Designing an antibody Fv against a bacterial lipocalin-like protein

The target is a bacterial protein containing a lipocalin-like domain. The binding site spreads over several strands, their neighbouring loops and a short stretch of helix, and it mixes aromatic and aliphatic side chains with charged ones. The binder is an antibody Fv made of two chains, VH and VL. All structures and binding outcomes here are computed, not measured.

Target sequence: MKARAAIIATSSTMMLLSCSTASPPPNQVVGTWRMVSATIERGETARPAYGERPSGLLTFTPEMRYVEVLTDSTIAPFRSEVRGEGTDAENRAAMAGSIGMFGTYTVDENGEFSTNRVEGATFPNWIGDVRTRDELRITVDGDRMTENFTRPDGTSIQIIFERVRNS

Starting design: VH: QVQLVQSGAEVKKPGASVKVSCKASGYTDEFAKLHWVRQAPGQGLEWMGETSPRNGVTTYNEKFKGKATMTRDTSTSTAYMELSSLRSEDTAVYYCTILVKGPISKGYWGQGTLVTVSS VL: DIVMTQTPLSLSVTPGQPASISCRSSQSLFADFDFGKLEWYLQKPGQSPKLLIYKVPKRASGVPDRFSGSGSGTGFTLKISRVEAEDVGVYYCFQSFSSPKTFGGGTKLEIK

Folding the sequences together gives this model.
């Protein structure tokens, strides 16, 4: 076959074939991330989204799965040790100040976050939701990840994460 | 392409029951909820309830609790809505729909099933 | 229940002219971590409803850019920059923010 010999002879066709071996860009968001801060901003006002001491983890896996638990760590423990026997006020505080969810995600051709889908959540109303880059933008700069929610009413929510390292 | 195909029109007497089917064909999101919407003659749209595809959990509009029973058979990709104790006020077109949840899903509606309740 | 109030009830428009339809909810459809769950549907005569706008202001796939949605809080607007004959039908707003999910009463668009 003359095609094999042409490949060795570095024809223009062979140059096109060598371009096909380029590795895709790395997935930028893969890893485990610890929440450092979360801020809700509307007009001239700003307030913490998860209280004065936010605590949370977000993991993106190579299998295109994510899981996160975000909390306000200052929420008081329930008086009862029996899960499910909280007062209305205790239940409201816990639900308003925390969220757990998981699902699938995608990245674009540059390895940047593109979409996610909620498969399960502690707030069931979010199950099945799909978020896209125009409403949920995630950017990574080394060990810092910034998540921005932007709503049509001008509300901006920013969450800062830091990458969890082995040491 | 996703399609929702509903069972044909039904004519029933007061007191009877009817079961409307809705079969999904093509790609369906395994997390997409199936909703039922009714439209009485000459009137607007009214949400009746929704059924989750994975666990079968149903959330009813309180107005239709006890009137409607919504079920789903994932093995055949078919949803059902049974209306019991039919009255003339139940005369309407009944739609099944998968409402939009994101840019990939654009929402899909069945063709509607006319249920007529008359003596 | 969230009540969705549409105005006007009907609208006659000369082809090529703009049209505007309002929808008001009895409570805000926005929360801190929720995007607006407000949709617009068109039901053409004899047809099932078809999605125009979701998560206001996003336009559904295949919907012409002459359709636009806007609004926040409790007030929402669907605009058609230039009405065409194919736009005839009944327009419904719909909230999926709170159960039971509810439609507006509808706005009939006619060509004059």
């Amino acid at each position: 076959m003359k095609a094999r010999a042409a490949i060795i002879a570095t024809s223009s066709t062979m140059m096109l074939l060598s371009c096909s071996t380029a590795s895709p860009p790395p997935n930028q968001v893969v890893g485990t991330w610890r929440m450092v801060s979360a801020t809700i901003e509307r007009g001239e006002t700003a307030r913490p989204a998860y209280g004065e001491r936010p605590s949370g983890l977000l993991t993106f896996t190579p299998e295109m799965r994510y899981v996160e638990v975000l909390t306000d760590s200052t929420i008081a423990p329930f008086r009862s040790e029996v899960r499910g026997e909280g007062t209305d006020a205790e239940n409201r505080a816990a639900m308003a100040g925390s969220i757990g969810m998981f699902g699938t995600y995608t990245v674009d051709e540059n390895g940047e976050f593109s979409t996610n889908r909620v498969e399960g959540a502690t707030f069931p109303n979010w199950i099945g939701d799909v978020r896209t880059r125009d409403e949920l933008r995630i950017t990574v700069d080394g060990d810092r990840m910034t998540e921005n929610f932007t709503r049509p009413d001008g509300t901006s929510i920013q969450i800062i994460f830091e990458r969890v390292r082995n040491s | 392409q996703v399609q929702l195909v509903q069972s044909g029109a039904e004519v029933k007497k007061p007191g009877a029951s009817v079961k409307v089917s809705c079969k999904a064909s093509g790609y369906t999101d395994e997390f997409a909820k199936l909703h039922w919407v009714r439209q009485a003659p000459g009137q607007g749209l009214e949400w009746m309830g929704e059924t989750s595809p994975r666990n079968g959990v149903t959330t009813y509009n309180e107005k239709f609790k006890g009137k409607a029973t919504m079920t789903r058979d994932t093995s055949t990709s078919t949803a059902y809505m049974e209306l019991s104790s039919l009255r003339s006020e139940d005369t309407a077109v009944y739609y099944c729909t998968i409402l939009v949840k994101g840019p990939i899903s654009k929402g899909y509606w069945g063709q509607g099933t006319l249920v007529t309740v008359s003596s | 229940d969230i009540v969705m109030t549409q105005t006007p009830l009907s609208l006659s428009v000369t082809p090529g002219q703009p049209a505007s339809i309002s929808c008001r909810s009895s409570q805000s459809l926005f929360a801190d971590f929720d995007f607006g769950k407000l949709e617009w549907y068109l039901q053409k005569p004899g047809q099932s409803p078809k999605l125009l706008i979701y998560k206001v202001p996003k336009r559904a796939s295949g919907v012409p850019d002459r359709f636009s949605g806007s609004g926040s809080g409790t007030g929402f607007t669907l605009k058609i920059s230039r009405v065409e004959a194919e736009d005839v039908g009944v327009y419904y707003c719909f909230q999926s923010f709170s159960s039971p999910k509810t439609f507006g009463g509808g706005t009939k668009l006619e060509i004059k």

Residues are numbered sequentially along each chain, not by an antibody numbering scheme. Binder residues carry the prefix VH or VL, and those without a prefix belong to the target. In the starting model, CDR-L1 lies against the surface around Y50, W126 and R151, CDR-L2 meets D134, E135 and P152, and the VH loops reach R117, E119 and G128 to T132. Each candidate is made from the current lead, the best design so far, and compared with it.

1. The first candidate combines F to H at VH position 31 with three VL mutations: D to Y at position 32, F to L at position 35 and P to I at position 57. The result is a large loss of predicted affinity. In the starting design, VH F31 rests against E119, VL D32 touches I40 and forms a salt bridge with R47, VL F35 lies against E135, F149 and R151, and VL P57 meets P152. The candidate cannot be placed reliably on the target, so its contacts are unknown, and no single mutation can be blamed. The starting design remains the current lead.

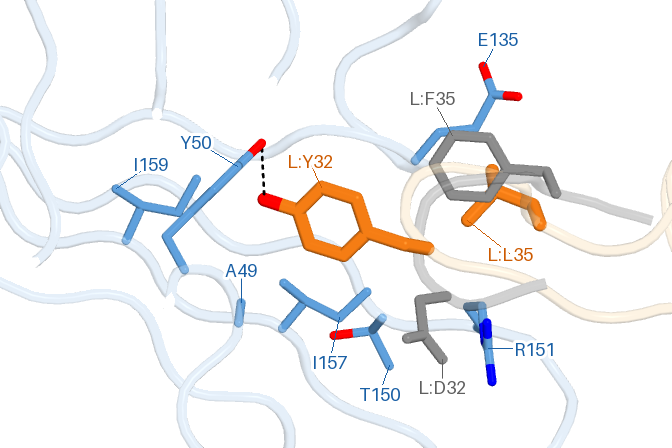
VL D to Y at position 32 and F to L at position 35 near target Y50, E135, R151 and I157, with old side chains in gray, new ones in orange and target residues in blue. Dashes in these pictures mark polar contacts in a single prediction; the discussion ignores those that don't recur across predictions.

2. Swapped into the current lead, D to N at VL position 32 severely impairs predicted binding. Asparagine is nearly the size and shape of aspartate, but it has no charge and cannot form the salt bridge with R47. No dependable model of the complex emerges. So large an effect from so small a change suggests that the negative charge matters here, and its removal may also have harmed the first candidate. The mutation is dropped.

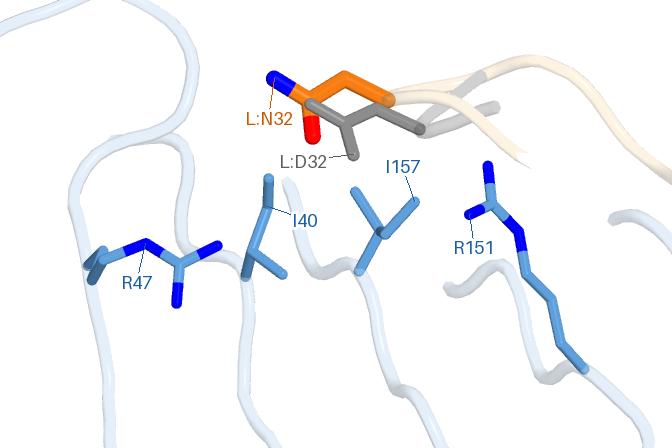
VL D to N at position 32, with target I40, R47, R151 and I157.

3. If the binder takes on K to H at VL position 55, its engagement with the target will likely be greatly impaired. In CDR-L2, this lysine forms a hydrogen bond with the backbone of V130 and lies against E135, making a salt bridge with it. Histidine is shorter and mostly uncharged at neutral pH, so it probably cannot do the same work, although the candidate's placement is too uncertain to show this. The lysine stays.

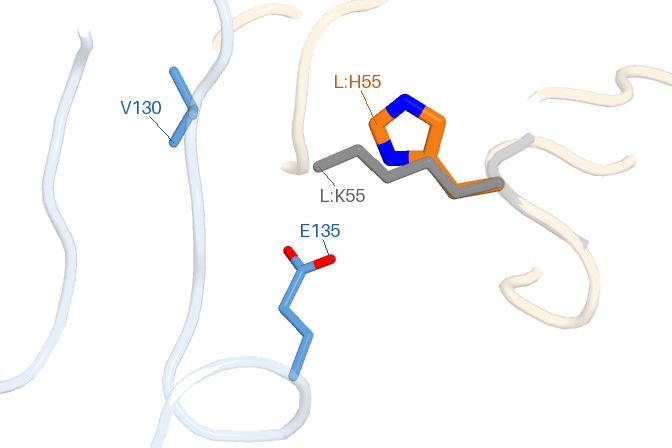
VL K to H at position 55, laid onto the earlier design's pose, with target V130 and E135.

4. Consider L to V at VH position 99. Relative to the current lead, predicted affinity is raised by a large margin. Neither side chain at this CDR-H3 position makes lasting contact with the target, but the contacts around it shift. VH F31 now reaches I127 and G128, and VH K101 gains a hydrogen bond to R117 involving the backbone, while VH P103 leaves T132. The smaller, β-branched valine may act indirectly, by changing how the VH loops settle. This candidate becomes the current lead.

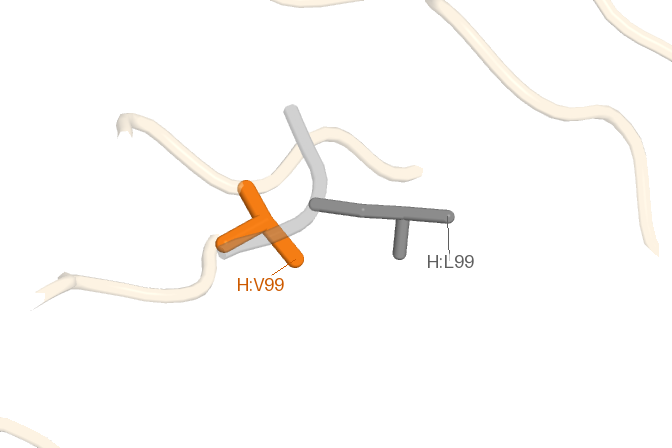
VH L to V at position 99, with no target residue close enough to be drawn.

5. The next candidate carries VH D to S at position 29, F to N at position 31 and G to D at position 102, together with VL A to G at position 31. Predicted affinity falls steeply. In the current lead, VH D29 and VH G102 only graze R117 and V130, respectively. VH F31, however, spreads over R117, E119, I127 and G128, and VL A31 makes a backbone hydrogen bond with R151. Losing the aromatic ring is a plausible cause, but the mutations are not separated and the candidate has no reliable modelled position. None is kept.

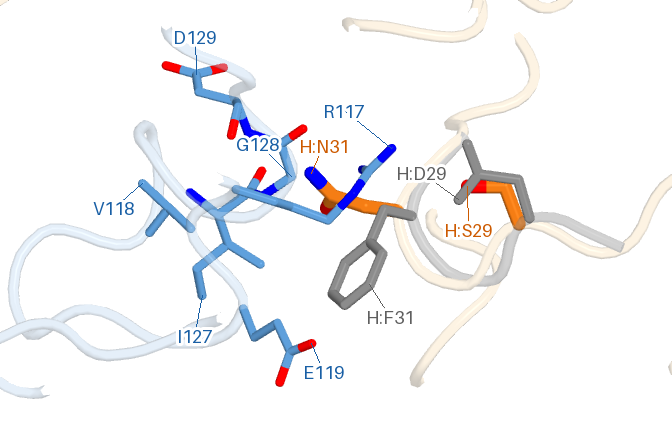
VH F to N at position 31 and D to S at position 29, laid onto the earlier design's pose, with target R117, E119, I127 and G128.

6. Introduced into the current lead, R to Y at VH position 54 does not appreciably alter predicted binding. The CDR-H2 arginine forms a hydrogen bond with the backbone of E119, whereas the tyrosine lies against I127. Elsewhere, VH F31 loses touch with R117, and VL K37 loses its salt bridge with D129. The new nonpolar contact appears roughly to balance these losses. The current lead is unchanged.

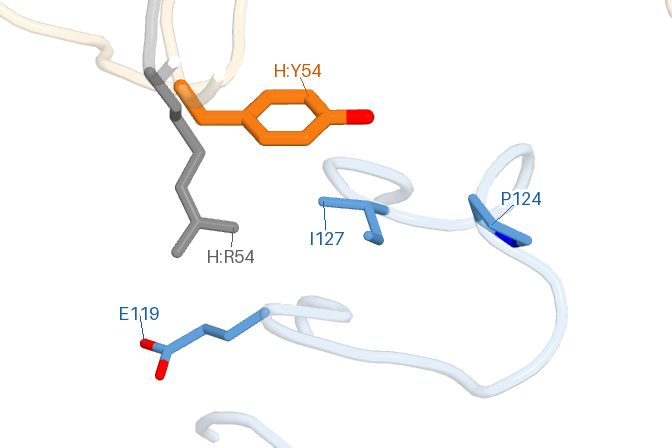
VH R to Y at position 54, with target E119, P124 and I127.

7. If the binder takes on VH D to S at position 29 and F to Y at position 31, plus VL F to L at position 33 and D to E at position 34, its binding is expected to weaken. VH S29 makes no lasting contact, while VH Y31 covers the same residues as the phenylalanine. VL L33 keeps W126 and I157 but gives up A49, Y50 and F149. VL E34 retains the hydrogen bond and packing with W126 and adds a backbone hydrogen bond with R151. VH R54 also loses its bond to E119. The reduced packing at VL position 33 is a likely contributor, though this candidate cannot isolate it. The set is discarded.

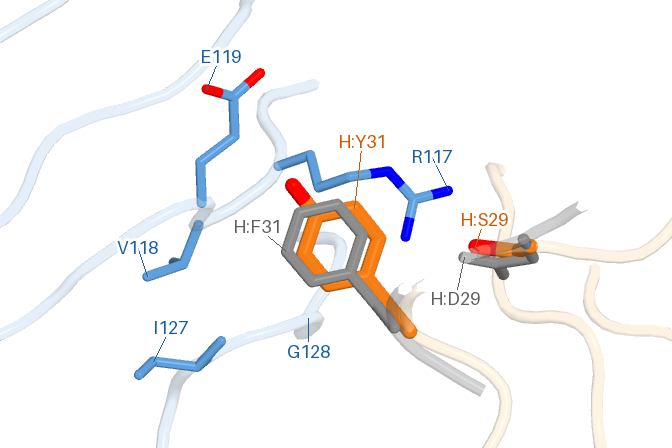
VH F to Y at position 31 and D to S at position 29, with target R117, E119, I127 and G128.

8. Consider D to T at VL position 34. Predicted affinity is raised over that of the current lead. The aspartate packs against W126 and forms a hydrogen bond with it, but also sits near the negative charge of D129. Threonine only brushes W126 and R151, and the salt bridge between VL K37 and D129 disappears. Relief of charge repulsion probably outweighs the lost contacts, which shows how a well-connected residue can still carry a cost. This candidate becomes the current lead.

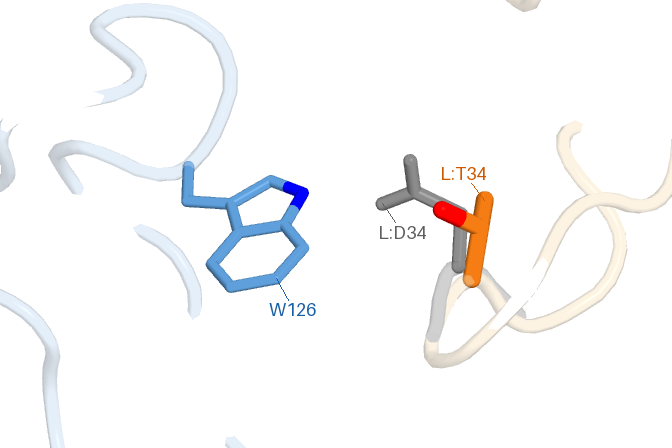
VL D to T at position 34, with target W126.

9. The mutation F to S at VL position 33 gives a large loss of predicted affinity. The phenylalanine sits in a hydrophobic pocket formed by A49, Y50, W126, F149, I157 and I159, of which serine reaches only W126. Neighbouring contacts rearrange as well: VL D32 leaves I40 and gains a salt bridge with R151, VL F30 loses R151, VL K55 loses its bond to V130, and VL K37 pairs with D129 again. The added salt bridges apparently cannot make up for a nearly empty pocket. The phenylalanine is retained.

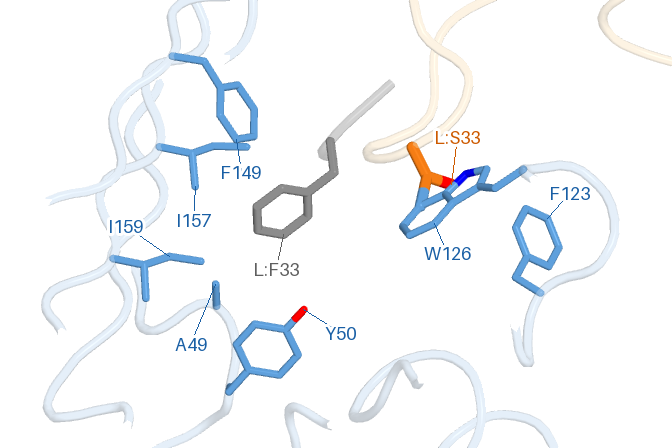
VL F to S at position 33, with target A49, Y50, W126, F149, I157 and I159.

10. Placed in the current lead, G to L at VH position 102 leaves predicted binding about the same. Like the glycine, the leucine only skims V130. VH P103 gains contact with V130, while VH R54 loses its hydrogen bond to E119. There seems to be room for a larger side chain at this point in CDR-H3, but little for it to grip. The mutation is not carried forward.

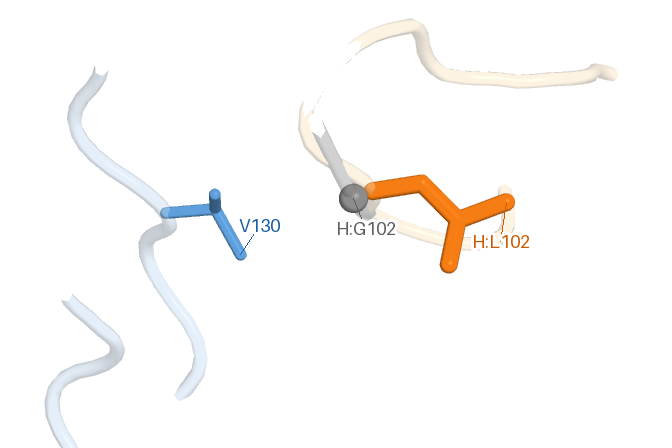
VH G to L at position 102, with target V130.

11. If the binder takes on F to M at VL position 35, its engagement with the target will likely be preserved. Methionine keeps the contacts with E135, F149 and R151 and extends to P152, while VL F33 loses contact with F149. A long, flexible hydrophobic chain appears to serve here as well as an aromatic ring. With no clear gain, the current lead stands.

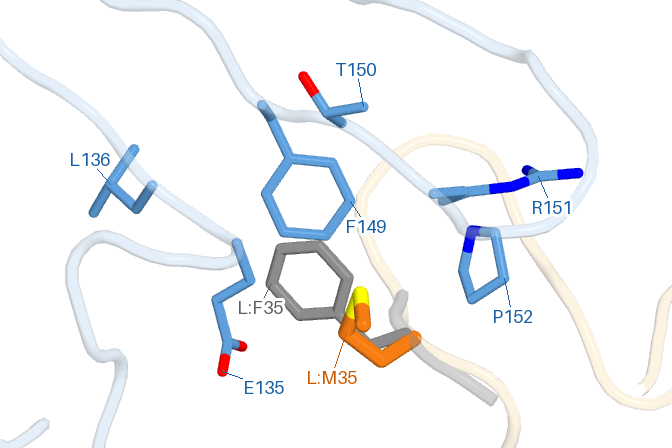
VL F to M at position 35, with target E135, F149, R151 and P152.

12. Consider K to F at VL position 55. Relative to the current lead, predicted affinity is lowered. Both the hydrogen bond to the V130 backbone and the salt bridge with E135 vanish, and the ring makes only a glancing contact with D129. Together with the histidine result, this suggests that the position needs the reach and positive charge of lysine, which is kept.

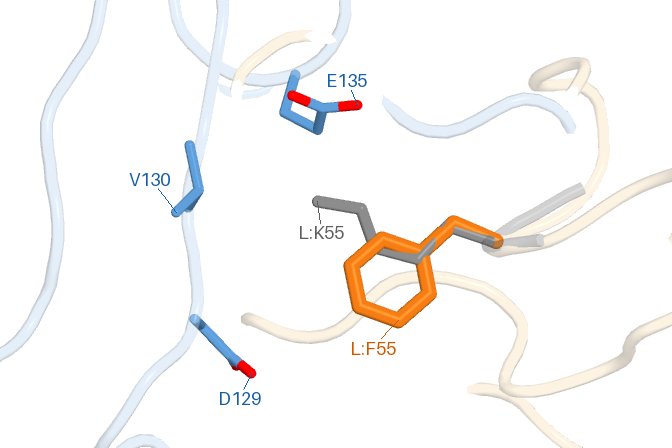
VL K to F at position 55, with target D129, V130 and E135.

13. On its own, F to L at VL position 33 gives a loss of predicted affinity. Leucine holds W126, F149 and I157 but does not reach A49, Y50 or I159. A new hydrogen bond from VL T34 to W126 and a restored salt bridge between VL K37 and D129 do not compensate. The loss is milder than with serine, suggesting that predicted binding follows how fully the pocket is filled. The mutation is rejected.

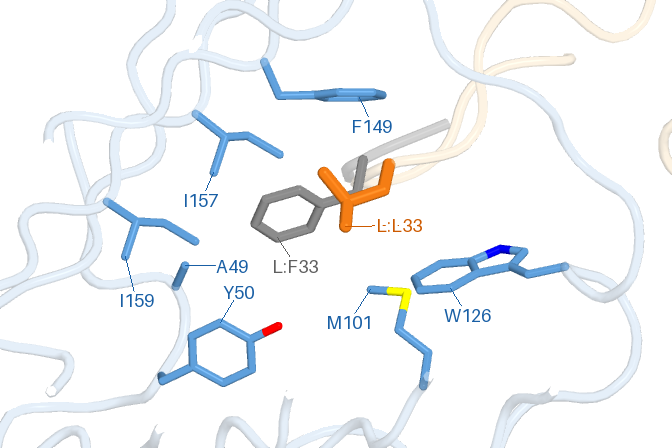
VL F to L at position 33, with target A49, Y50, W126, F149, I157 and I159.

14. Swapped in together, VH E to K at position 30, R to Y at position 54 and I to V at position 104, and VL P to L at position 57, boost predicted binding. VH positions 30 and 104 make no persistent target contact before or after. VH Y54 again trades the E119 hydrogen bond for packing against I127. VL L57 reaches P152, which the proline no longer holds in the current lead, and VL V56 joins it there, while VL F33 loses F149. Better coverage of P152 may help, but no mutation can be credited individually. The whole set enters the current lead.

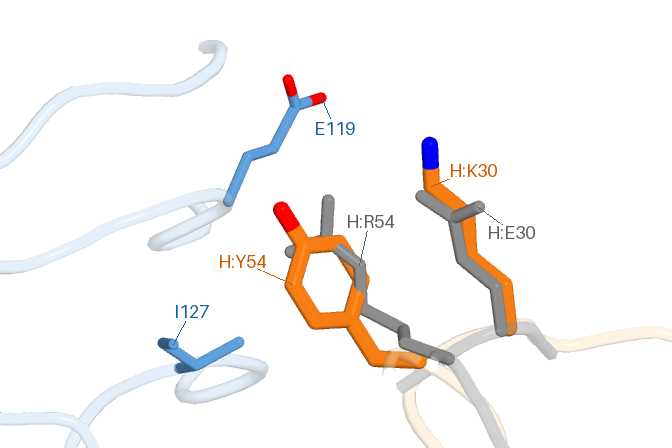
VH R to Y at position 54 and E to K at position 30, with target E119 and I127.

15. If the binder takes on Y to R at VH position 54, reversing that mutation, its predicted engagement is preserved. The arginine now lies against I127, as the tyrosine does. The exchange is neutral in both directions, so the preceding gain probably comes from one or more of the other mutations. The current lead keeps the tyrosine.

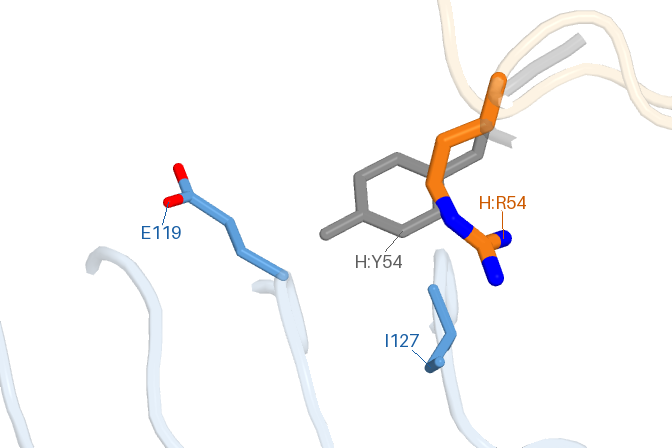
VH Y to R at position 54, with target E119 and I127.

The best design overall is candidate 14, which is predicted to bind far better than the starting design and has a confidently modelled interface. It carries K30, Y54, V99 and V104 in VH, and T34 and L57 in VL.

Final design: VH: QVQLVQSGAEVKKPGASVKVSCKASGYTDKFAKLHWVRQAPGQGLEWMGETSPYNGVTTYNEKFKGKATMTRDTSTSTAYMELSSLRSEDTAVYYCTIVVKGPVSKGYWGQGTLVTVSS VL: DIVMTQTPLSLSVTPGQPASISCRSSQSLFADFTFGKLEWYLQKPGQSPKLLIYKVLKRASGVPDRFSGSGSGTGFTLKISRVEAEDVGVYYCFQSFSSPKTFGGGTKLEIK

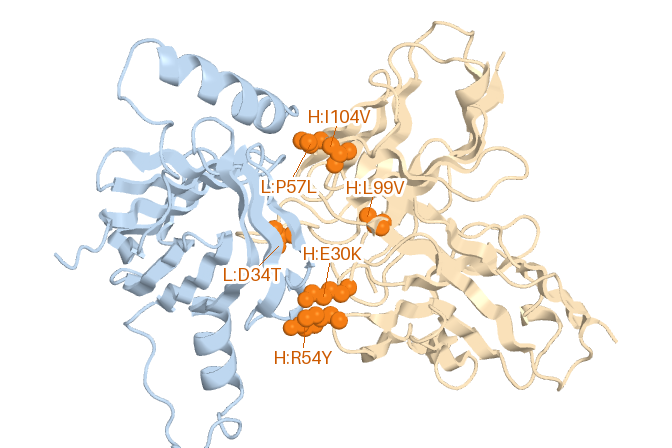
The whole final complex, with the target in pale blue, the binder in pale orange and the side chains that differ from the start as orange spheres.

Against this target, the predictions favor a large aromatic side chain at VL position 33, filling the pocket around Y50, W126 and I157. They also favor two specific charges: aspartate at VL position 32 facing R47, and lysine at VL position 55 reaching E135 and the V130 backbone. VL position 35 accepts either phenylalanine or methionine, and VH position 54 either arginine or tyrosine. Valine is preferred to leucine at VH position 99, even without steady target contact.

The modelled interface also includes VH F31 against R117, E119, I127 and G128, VH K101 paired with D129, VL K58 paired with D134 and E135, and VL F30, V56 and L57 around P152, though none of these is tested alone. The predictions argue against shrinking VL F33, neutralizing VL D32, replacing VL K55 with a ring, or leaving an acidic side chain at VL position 34 near D129, where neutral threonine does better.